Engineer: An arginine on a strand of our target, a DNA-binding MarR family transcriptional regulator, lies amid a patch of positive charge facing our antibody Fv.

The target sequence is MPSSLLLLLKQAERRIELGLQPLLDEFGLSIEQWRVISVLHEEPGQPMSILAEAAVLPAASLTRHVDKLVERGLVLRRIHPDDKRRIVTALSSVGGTVADRIAAAQRDLEADLADYFQMEIHERSRSATPR

The starting Fv is VH: QVQLQESGPGLVKPSETLSLTCTVSGYSMGSENLFGWIRQPPGKGLEWIGSILVGGDAYYNPSLKTRVTISVDTSKNQFSLKLSSVTAADTAVYYCAREIIEEENGDYYSSDAFDIWGQGTMVTVSS VL: QSALTQPPSASGSPGQSVTISCTGTSSDIGDYDYVSWYQQHPGKAPKLMIYEDNKRASGVPDRFSGSKSGNTASLTVSGLQAEDEADYYCSSATDSNVWVFGGGTKLTVL

Predicted complex (target, then binder):
Amino acid sequence: MPSSLLLLLKQAERRIELGLQPLLDEFGLSIEQWRVISVLHEEPGQPMSILAEAAVLPAASLTRHVDKLVERGLVLRRIHPDDKRRIVTALSSVGGTVADRIAAAQRDLEADLADYFQMEIHERSRSATPR
Amino acid sequence: QVQLQESGPGLVKPSETLSLTCTVSGYSMGSENLFGWIRQPPGKGLEWIGSILVGGDAYYNPSLKTRVTISVDTSKNQFSLKLSSVTAADTAVYYCAREIIEEENGDYYSSDAFDIWGQGTMVTVSS
Amino acid sequence: QSALTQPPSASGSPGQSVTISCTGTSSDIGDYDYVSWYQQHPGKAPKLMIYEDNKRASGVPDRFSGSKSGNTASLTVSGLQAEDEADYYCSSATDSNVWVFGGGTKLTVL
Repeated sequence: MPSSLLLLLKQAERRIELGLQPLLDEFGLSIEQWRVISVLHEEPGQPMSILAEAAVLPAASLTRHVDKLVERGLVLRRIHPDDKRRIVTALSSVGGTVADRIAAAQRDLEADLADYFQMEIHERSRSATPR
Repeated sequence: QVQLQESGPGLVKPSETLSLTCTVSGYSMGSENLFGWIRQPPGKGLEWIGSILVGGDAYYNPSLKTRVTISVDTSKNQFSLKLSSVTAADTAVYYCAREIIEEENGDYYSSDAFDIWGQGTMVTVSS
Repeated sequence: QSALTQPPSASGSPGQSVTISCTGTSSDIGDYDYVSWYQQHPGKAPKLMIYEDNKRASGVPDRFSGSKSGNTASLTVSGLQAEDEADYYCSSATDSNVWVFGGGTKLTVL
């Protein structure tokens, strides 16, 4: 296990991605596209600036991913009725169904990994903090 | 450079469906594009029929909502209007138009304005 | 009453200024509702003149100006020229993505 929190988090992210990869491949989605869908599944109707921040994507990358998700009918755009005619992004009905399946698999993966990372964090605290 | 052109039958019988197509030229229609249909009865003012976001929702005048459908075909660079159960009151010049979408700080929003218009096509509803 | 209210006609002599009003409810023309203005010559499609209350569209002379105060938008045409004789329509988006046009004003240059 790396000594830096940054590297530990990157390794955790990679392990979750690898565990999800078979299901993402089944739906033809990248991990970045799943992050977009996941945000919209929890908080529908998001402007692009908020979606980029929440999905942790550069603006240009988000635009490309959203365009492809729209082409696939998983995501759609709409005009917000009250927010200065702002264009927002939301899941389609089909996109919601796909999100339900992947979210369930991700919850199972996270549960299995939680004890592992708690044990590693505990071990690092004993090694790093004893004076 | 960007041009819009309406096409479709100029005469429609009462109770039938009015069907028009707008062809967009000068650029490829993609996401972030908003298009509308507006009509003008002879000697009268402009009436918004509806608008559509490419890759998104359509929005309709509530007075027409039960009879109107707007759709997009990006492979043909076209969007269309269908108005069902027409009567003489639907006789008008029909325009297609593009709405302005502005970008600010990575977000997009409508300026609520139509910057590019087709030439218009007259549709007469008559037996 | 769904339409924006415009005077049915307006007139002025060459070189003068004319102001055309467009009045709505607070939900039609409020602080956050953009108003646009269109010029239409007989037999022609409308042409966008002003958008977002006061911005001129590309190619529109600076003698066309727009403003908004309270629930009234105004189009002012200064230095009137013969080609300004046309119908003028205001427009806004009211409630929940519904666009409306005013009834139109016929501007006559005397």

How do they meet?

Analyst: Every structure and outcome here is computed, so each is plausible but untested by experiment. Numbering runs sequentially along each chain. That arginine is target Arg77, which pairs with heavy-chain Glu32. Heavy-chain CDR-H2 lies along target Arg77 to Ile79, while CDR-H3 follows Arg85 to Ile87 and reaches Met48 and Ser49.

Engineer: What does heavy-chain A58T/S110Y do to this starting baseline?

Analyst: It is predicted to bind much more weakly. Ala58 in CDR-H2 has no stable target contact, while Ser110 in CDR-H3 forms a backbone hydrogen bond with target Arg85. The mutant has no reliable pose, and this trial cannot separate the two mutations.

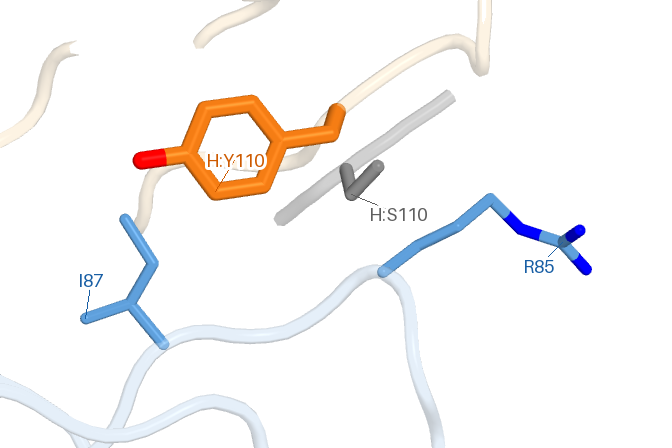
Heavy-chain S110Y is shown near target Arg85 and Ile87, with the old side chain gray, the new one orange and target residues blue. These views use one predicted model apiece and draw its polar contacts as dashes; only those that persist from model to model count as bonds in the text.

Engineer: And heavy-chain S31Y with light-chain A93P?

Analyst: Predicted binding is about the same, so the baseline stays. In CDR-H1, heavy-chain Ser31 hydrogen-bonds to target Asp67, whereas tyrosine rests against it. Light-chain position 93, in CDR-L3, goes from grazing target Arg85 to grazing Lys84. The new packing may offset the lost bond.

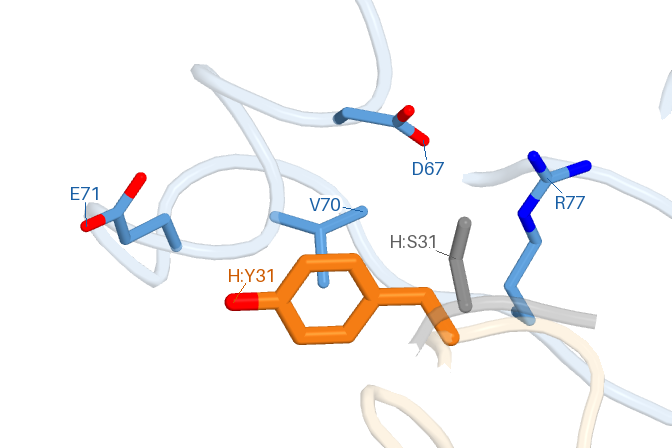
Heavy-chain S31Y is shown with target Asp67, Val70, Glu71 and Arg77.

Engineer: What about heavy-chain G56Y?

Analyst: Much weaker binding is predicted. Gly56 in CDR-H2 only brushes target Leu76 and Arg77, and with tyrosine the model finds no convincing pose. Its neighbours both bond to Arg77's backbone, so the loop probably needs glycine's small size or flexibility.

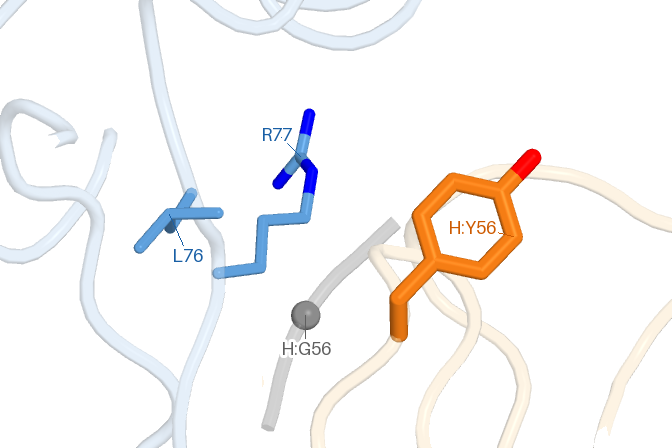
Heavy-chain G56Y is shown with target Leu76 and Arg77.

Engineer: What happens with heavy-chain S110Y alone?

Analyst: This too is predicted to bind far more weakly. Serine's backbone bond to target Arg85 gives way to an uncertain pose, so S110Y suffices to explain the earlier double mutant. A large ring probably cannot fit where the backbones approach so closely.

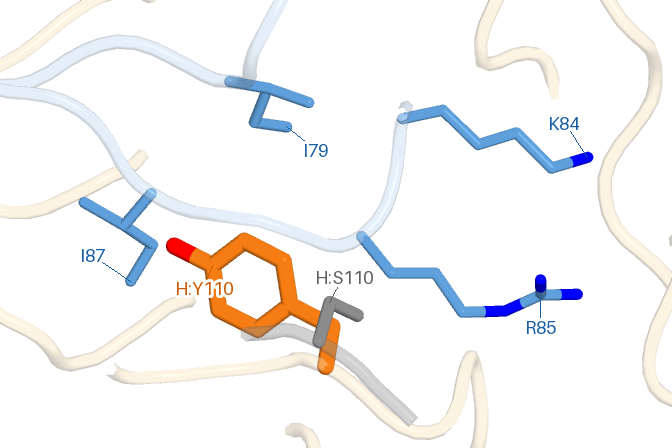
Heavy-chain S110Y is shown with target Ile79, Lys84, Arg85 and Ile87.

Engineer: How does heavy-chain S31D/Y59M fare?

Analyst: It is expected to bind more weakly. Asp31 loses serine's bond to target Asp67, plausibly through charge repulsion. In CDR-H2, Met59 still leans on target Ile79 but lacks tyrosine's hydrogen bond to that residue's backbone. Heavy-chain Asp57 also stops packing against target Arg78. Either mutation could be responsible.

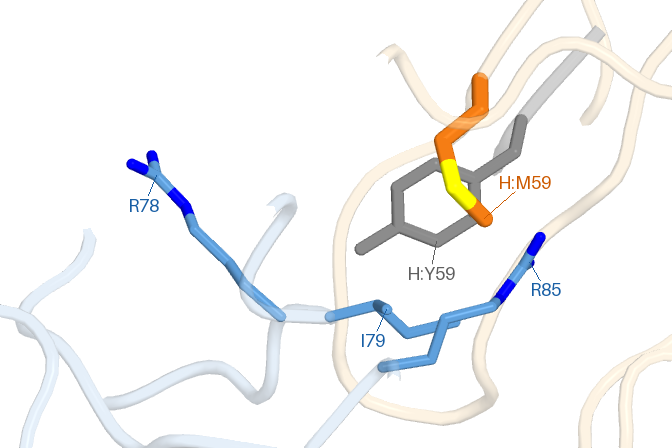
Heavy-chain Y59M is shown with target Arg78, Ile79 and Arg85.

Engineer: And heavy-chain Y59I/D107Q?

Analyst: The prediction is much weaker binding. Tyr59 normally holds target Ile79, and Asp107 in CDR-H3 hydrogen-bonds to the backbone of target Met48 and Ser49 and to Ser49's side chain. With both replaced, no dependable pose emerges, so I cannot divide the blame.

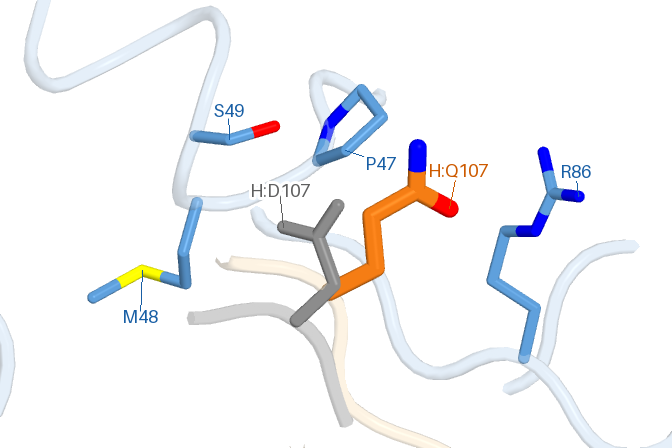
Heavy-chain D107Q is shown with target Pro47, Met48, Ser49 and Arg86.

Engineer: What does heavy-chain Y59W do?

Analyst: It is predicted to bind more weakly. Tryptophan keeps the packing against target Ile79 but loses the hydrogen bond, and heavy-chain Asp57 loses its backbone bond to target Arg77. Heavy-chain Asp107 gains a salt bridge to target Arg86 and light-chain Asn97 meets Lys84, apparently without compensating. Tyrosine's hydroxyl seems to matter, since none of these replacements supplies it.

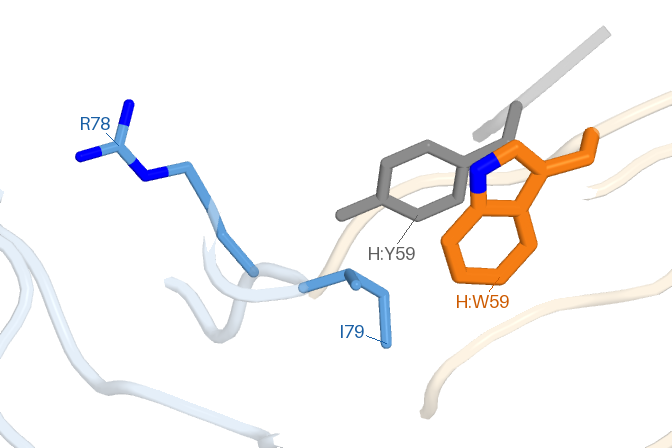
Heavy-chain Y59W is shown with target Arg78 and Ile79.

Engineer: What about heavy-chain E32Y?

Analyst: It is predicted to bind more tightly and becomes the baseline. Glu32 in CDR-H1 packs and forms a salt bridge with target Arg77. Tyrosine gives up the charge pairing but lies against both Arg77 and Ile87. A ring suits arginine's flat guanidinium group and isoleucine's hydrocarbon, which may outweigh an exposed salt bridge.

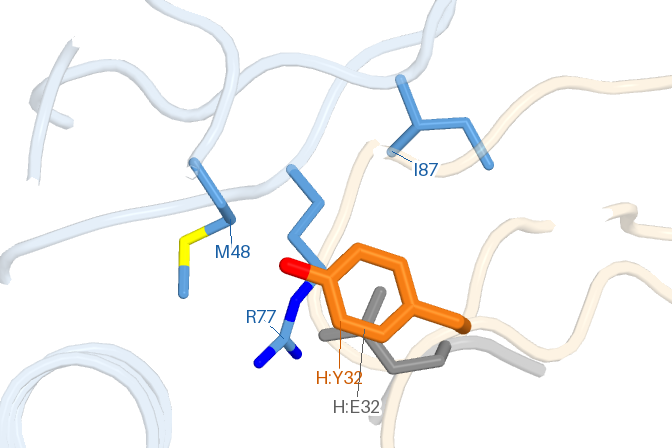
Heavy-chain E32Y is shown with target Met48, Arg77 and Ile87.

Engineer: On that baseline, what does heavy-chain M29I/D112H do?

Analyst: Tighter binding is predicted, and both mutations carry forward. Position 29 in CDR-H1 has no lasting target contact either way. In CDR-H3, Asp112's salt bridge to target Arg85 gives way to histidine packing against Lys84 and bonding to its backbone. Elsewhere in the heavy chain, the Ser31 and Val54 backbones gain bonds to target Arg77 and Tyr109 meets Arg85, while Leu34 leaves Ile79. The loops may settle differently, but neither mutation can take sole credit.

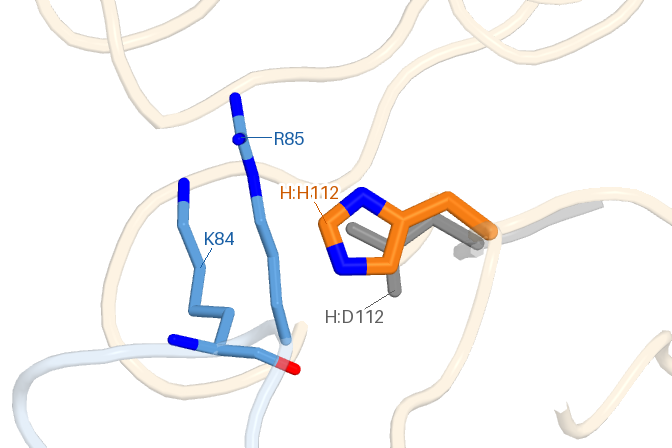
Heavy-chain D112H is shown with target Lys84 and Arg85.

Engineer: And heavy-chain N33D?

Analyst: Predicted binding is essentially unchanged, and the mutation is not kept. Neither side chain at this CDR-H1 position steadily touches the target. Heavy-chain Ser31 loses a hydrogen bond to target Arg77, at no evident cost.

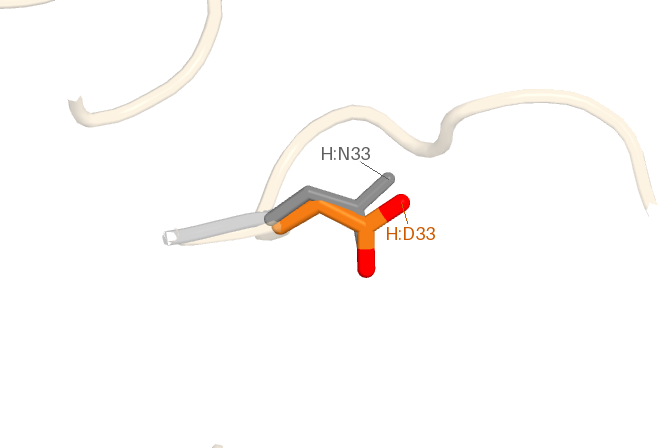
Heavy-chain N33D is shown, with no target residue near enough to draw.

Engineer: What about light-chain Y34F/A93V?

Analyst: The pair is predicted to bind more tightly and joins the baseline. In CDR-L1, Phe34 loses tyrosine's hydrogen bond to target Arg85 but retains the packing. Val93 keeps the backbone bond to target Lys84 that alanine makes in the baseline. Light-chain Tyr32 newly bonds to target Asp83 and rests against Asp83 and Arg85. The gain may come from that neighbour, though which mutation helps is unresolved.

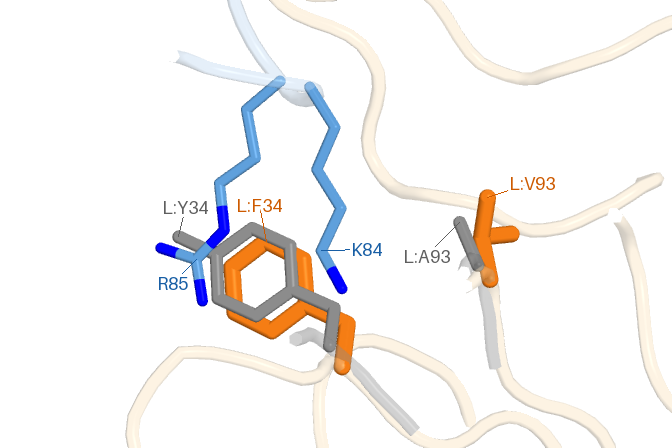
Light-chain Y34F/A93V is shown with target Lys84 and Arg85.

Engineer: How does heavy-chain D107L fare?

Analyst: It is expected to bind far more weakly. In this baseline, Asp107 bonds to target Met48 and Ser49 and forms a salt bridge with Arg86. Leucine can do none of this and merely lies against Pro47. Heavy-chain Tyr108 also loses its packing with target Ile87, and Tyr109 its bond to Arg86, suggesting that the aspartate anchors the loop.

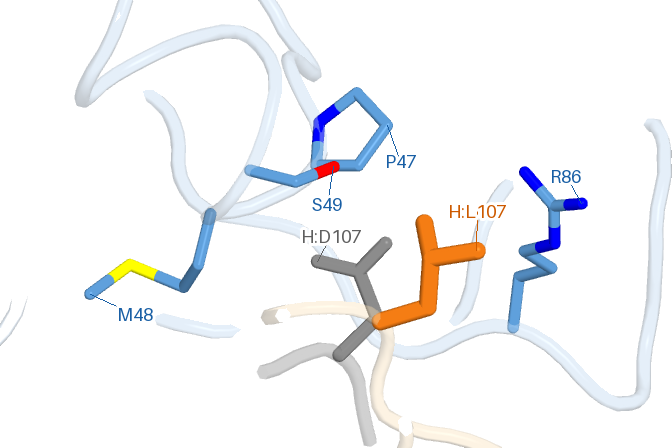
Heavy-chain D107L is shown with target Pro47, Met48, Ser49 and Arg86.

Engineer: And heavy-chain D57E/H112V?

Analyst: The model predicts weaker binding. Glu57 preserves aspartate's backbone bond to target Arg77 and salt bridge to Arg78, and adds packing against Arg78. Val112 only skims target Arg85, whereas histidine bonds to Lys84 and packs against both. Heavy-chain Tyr109 leaves Arg85 and light-chain Tyr32 leaves Asp83. Heavy-chain Glu99 and Ser110 gain polar contacts to Arg85, and Leu34 regains Ile79, seemingly not enough. Losing histidine is the likelier cause, but it is not isolated.

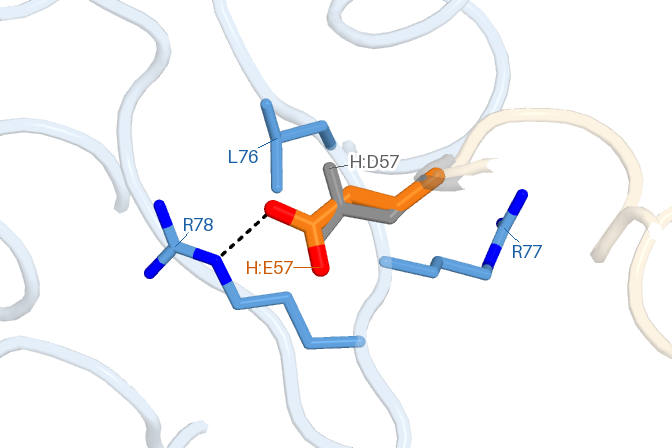
Heavy-chain D57E is shown with target Leu76, Arg77 and Arg78.

Engineer: What does heavy-chain G55E/D107N do?

Analyst: It is predicted to bind more weakly. Glu55 in CDR-H2 keeps glycine's backbone bond to target Arg77 and adds contact with Val70, while heavy-chain Ser31 loses its bond to Asp67. Asn107 retains a bond to target Ser49 but loses the backbone bonds and the Arg86 salt bridge. Heavy-chain Tyr108 and Tyr109 lose the same contacts as with leucine. That fits a need for aspartate's charge, although G55E may contribute.

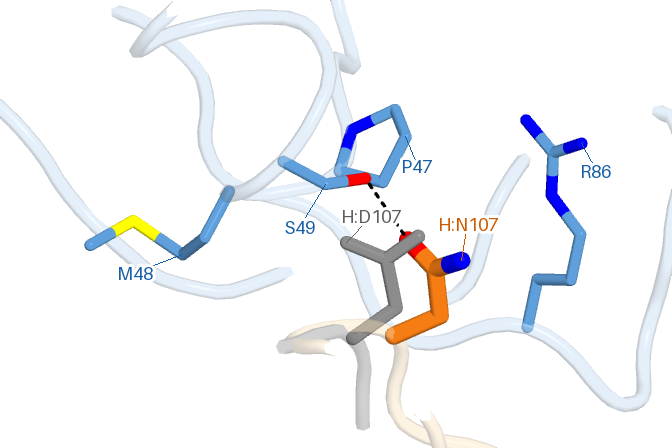
Heavy-chain D107N is shown with target Pro47, Met48, Ser49 and Arg86.

Engineer: Which design comes out best overall?

Analyst: The one with heavy-chain M29I/E32Y/D112H and light-chain Y34F/A93V. It is predicted to bind much more tightly than the start, with a confidently modelled interface.

Its sequence is VH: QVQLQESGPGLVKPSETLSLTCTVSGYSIGSYNLFGWIRQPPGKGLEWIGSILVGGDAYYNPSLKTRVTISVDTSKNQFSLKLSSVTAADTAVYYCAREIIEEENGDYYSSHAFDIWGQGTMVTVSS VL: QSALTQPPSASGSPGQSVTISCTGTSSDIGDYDFVSWYQQHPGKAPKLMIYEDNKRASGVPDRFSGSKSGNTASLTVSGLQAEDEADYYCSSVTDSNVWVFGGGTKLTVL

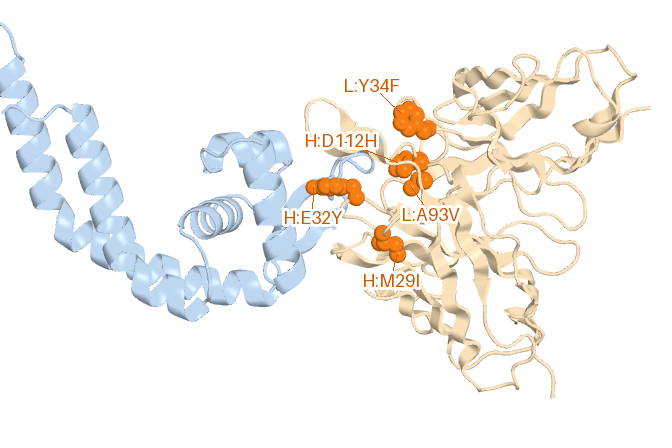
The whole final complex is shown with the target pale blue, the binder pale orange and side chains that differ from the start as orange spheres.

Engineer: So what does this target want from a binder?

Analyst: The predictions favor backbone pairing with target Arg77, Arg85 and Ile87, with small residues at heavy-chain 56 and 110. They favor tyrosine at heavy-chain 32 against target Arg77 and Ile87, tyrosine at 59 for Ile79, and aspartate at 107 for Met48, Ser49 and Arg86. An acid at heavy-chain 57 pairs with target Arg78.

Less certainly, because these mutations come in pairs, they favor histidine at heavy-chain 112, with light-chain Phe34 and Val93, around target Lys84 and Arg85. They argue against bulky rings at heavy-chain 56 and 110, and against replacing Tyr59 or Asp107. Despite the site's positive charge, more acid is not automatically better: two of the predicted gains trade a salt bridge for a ring.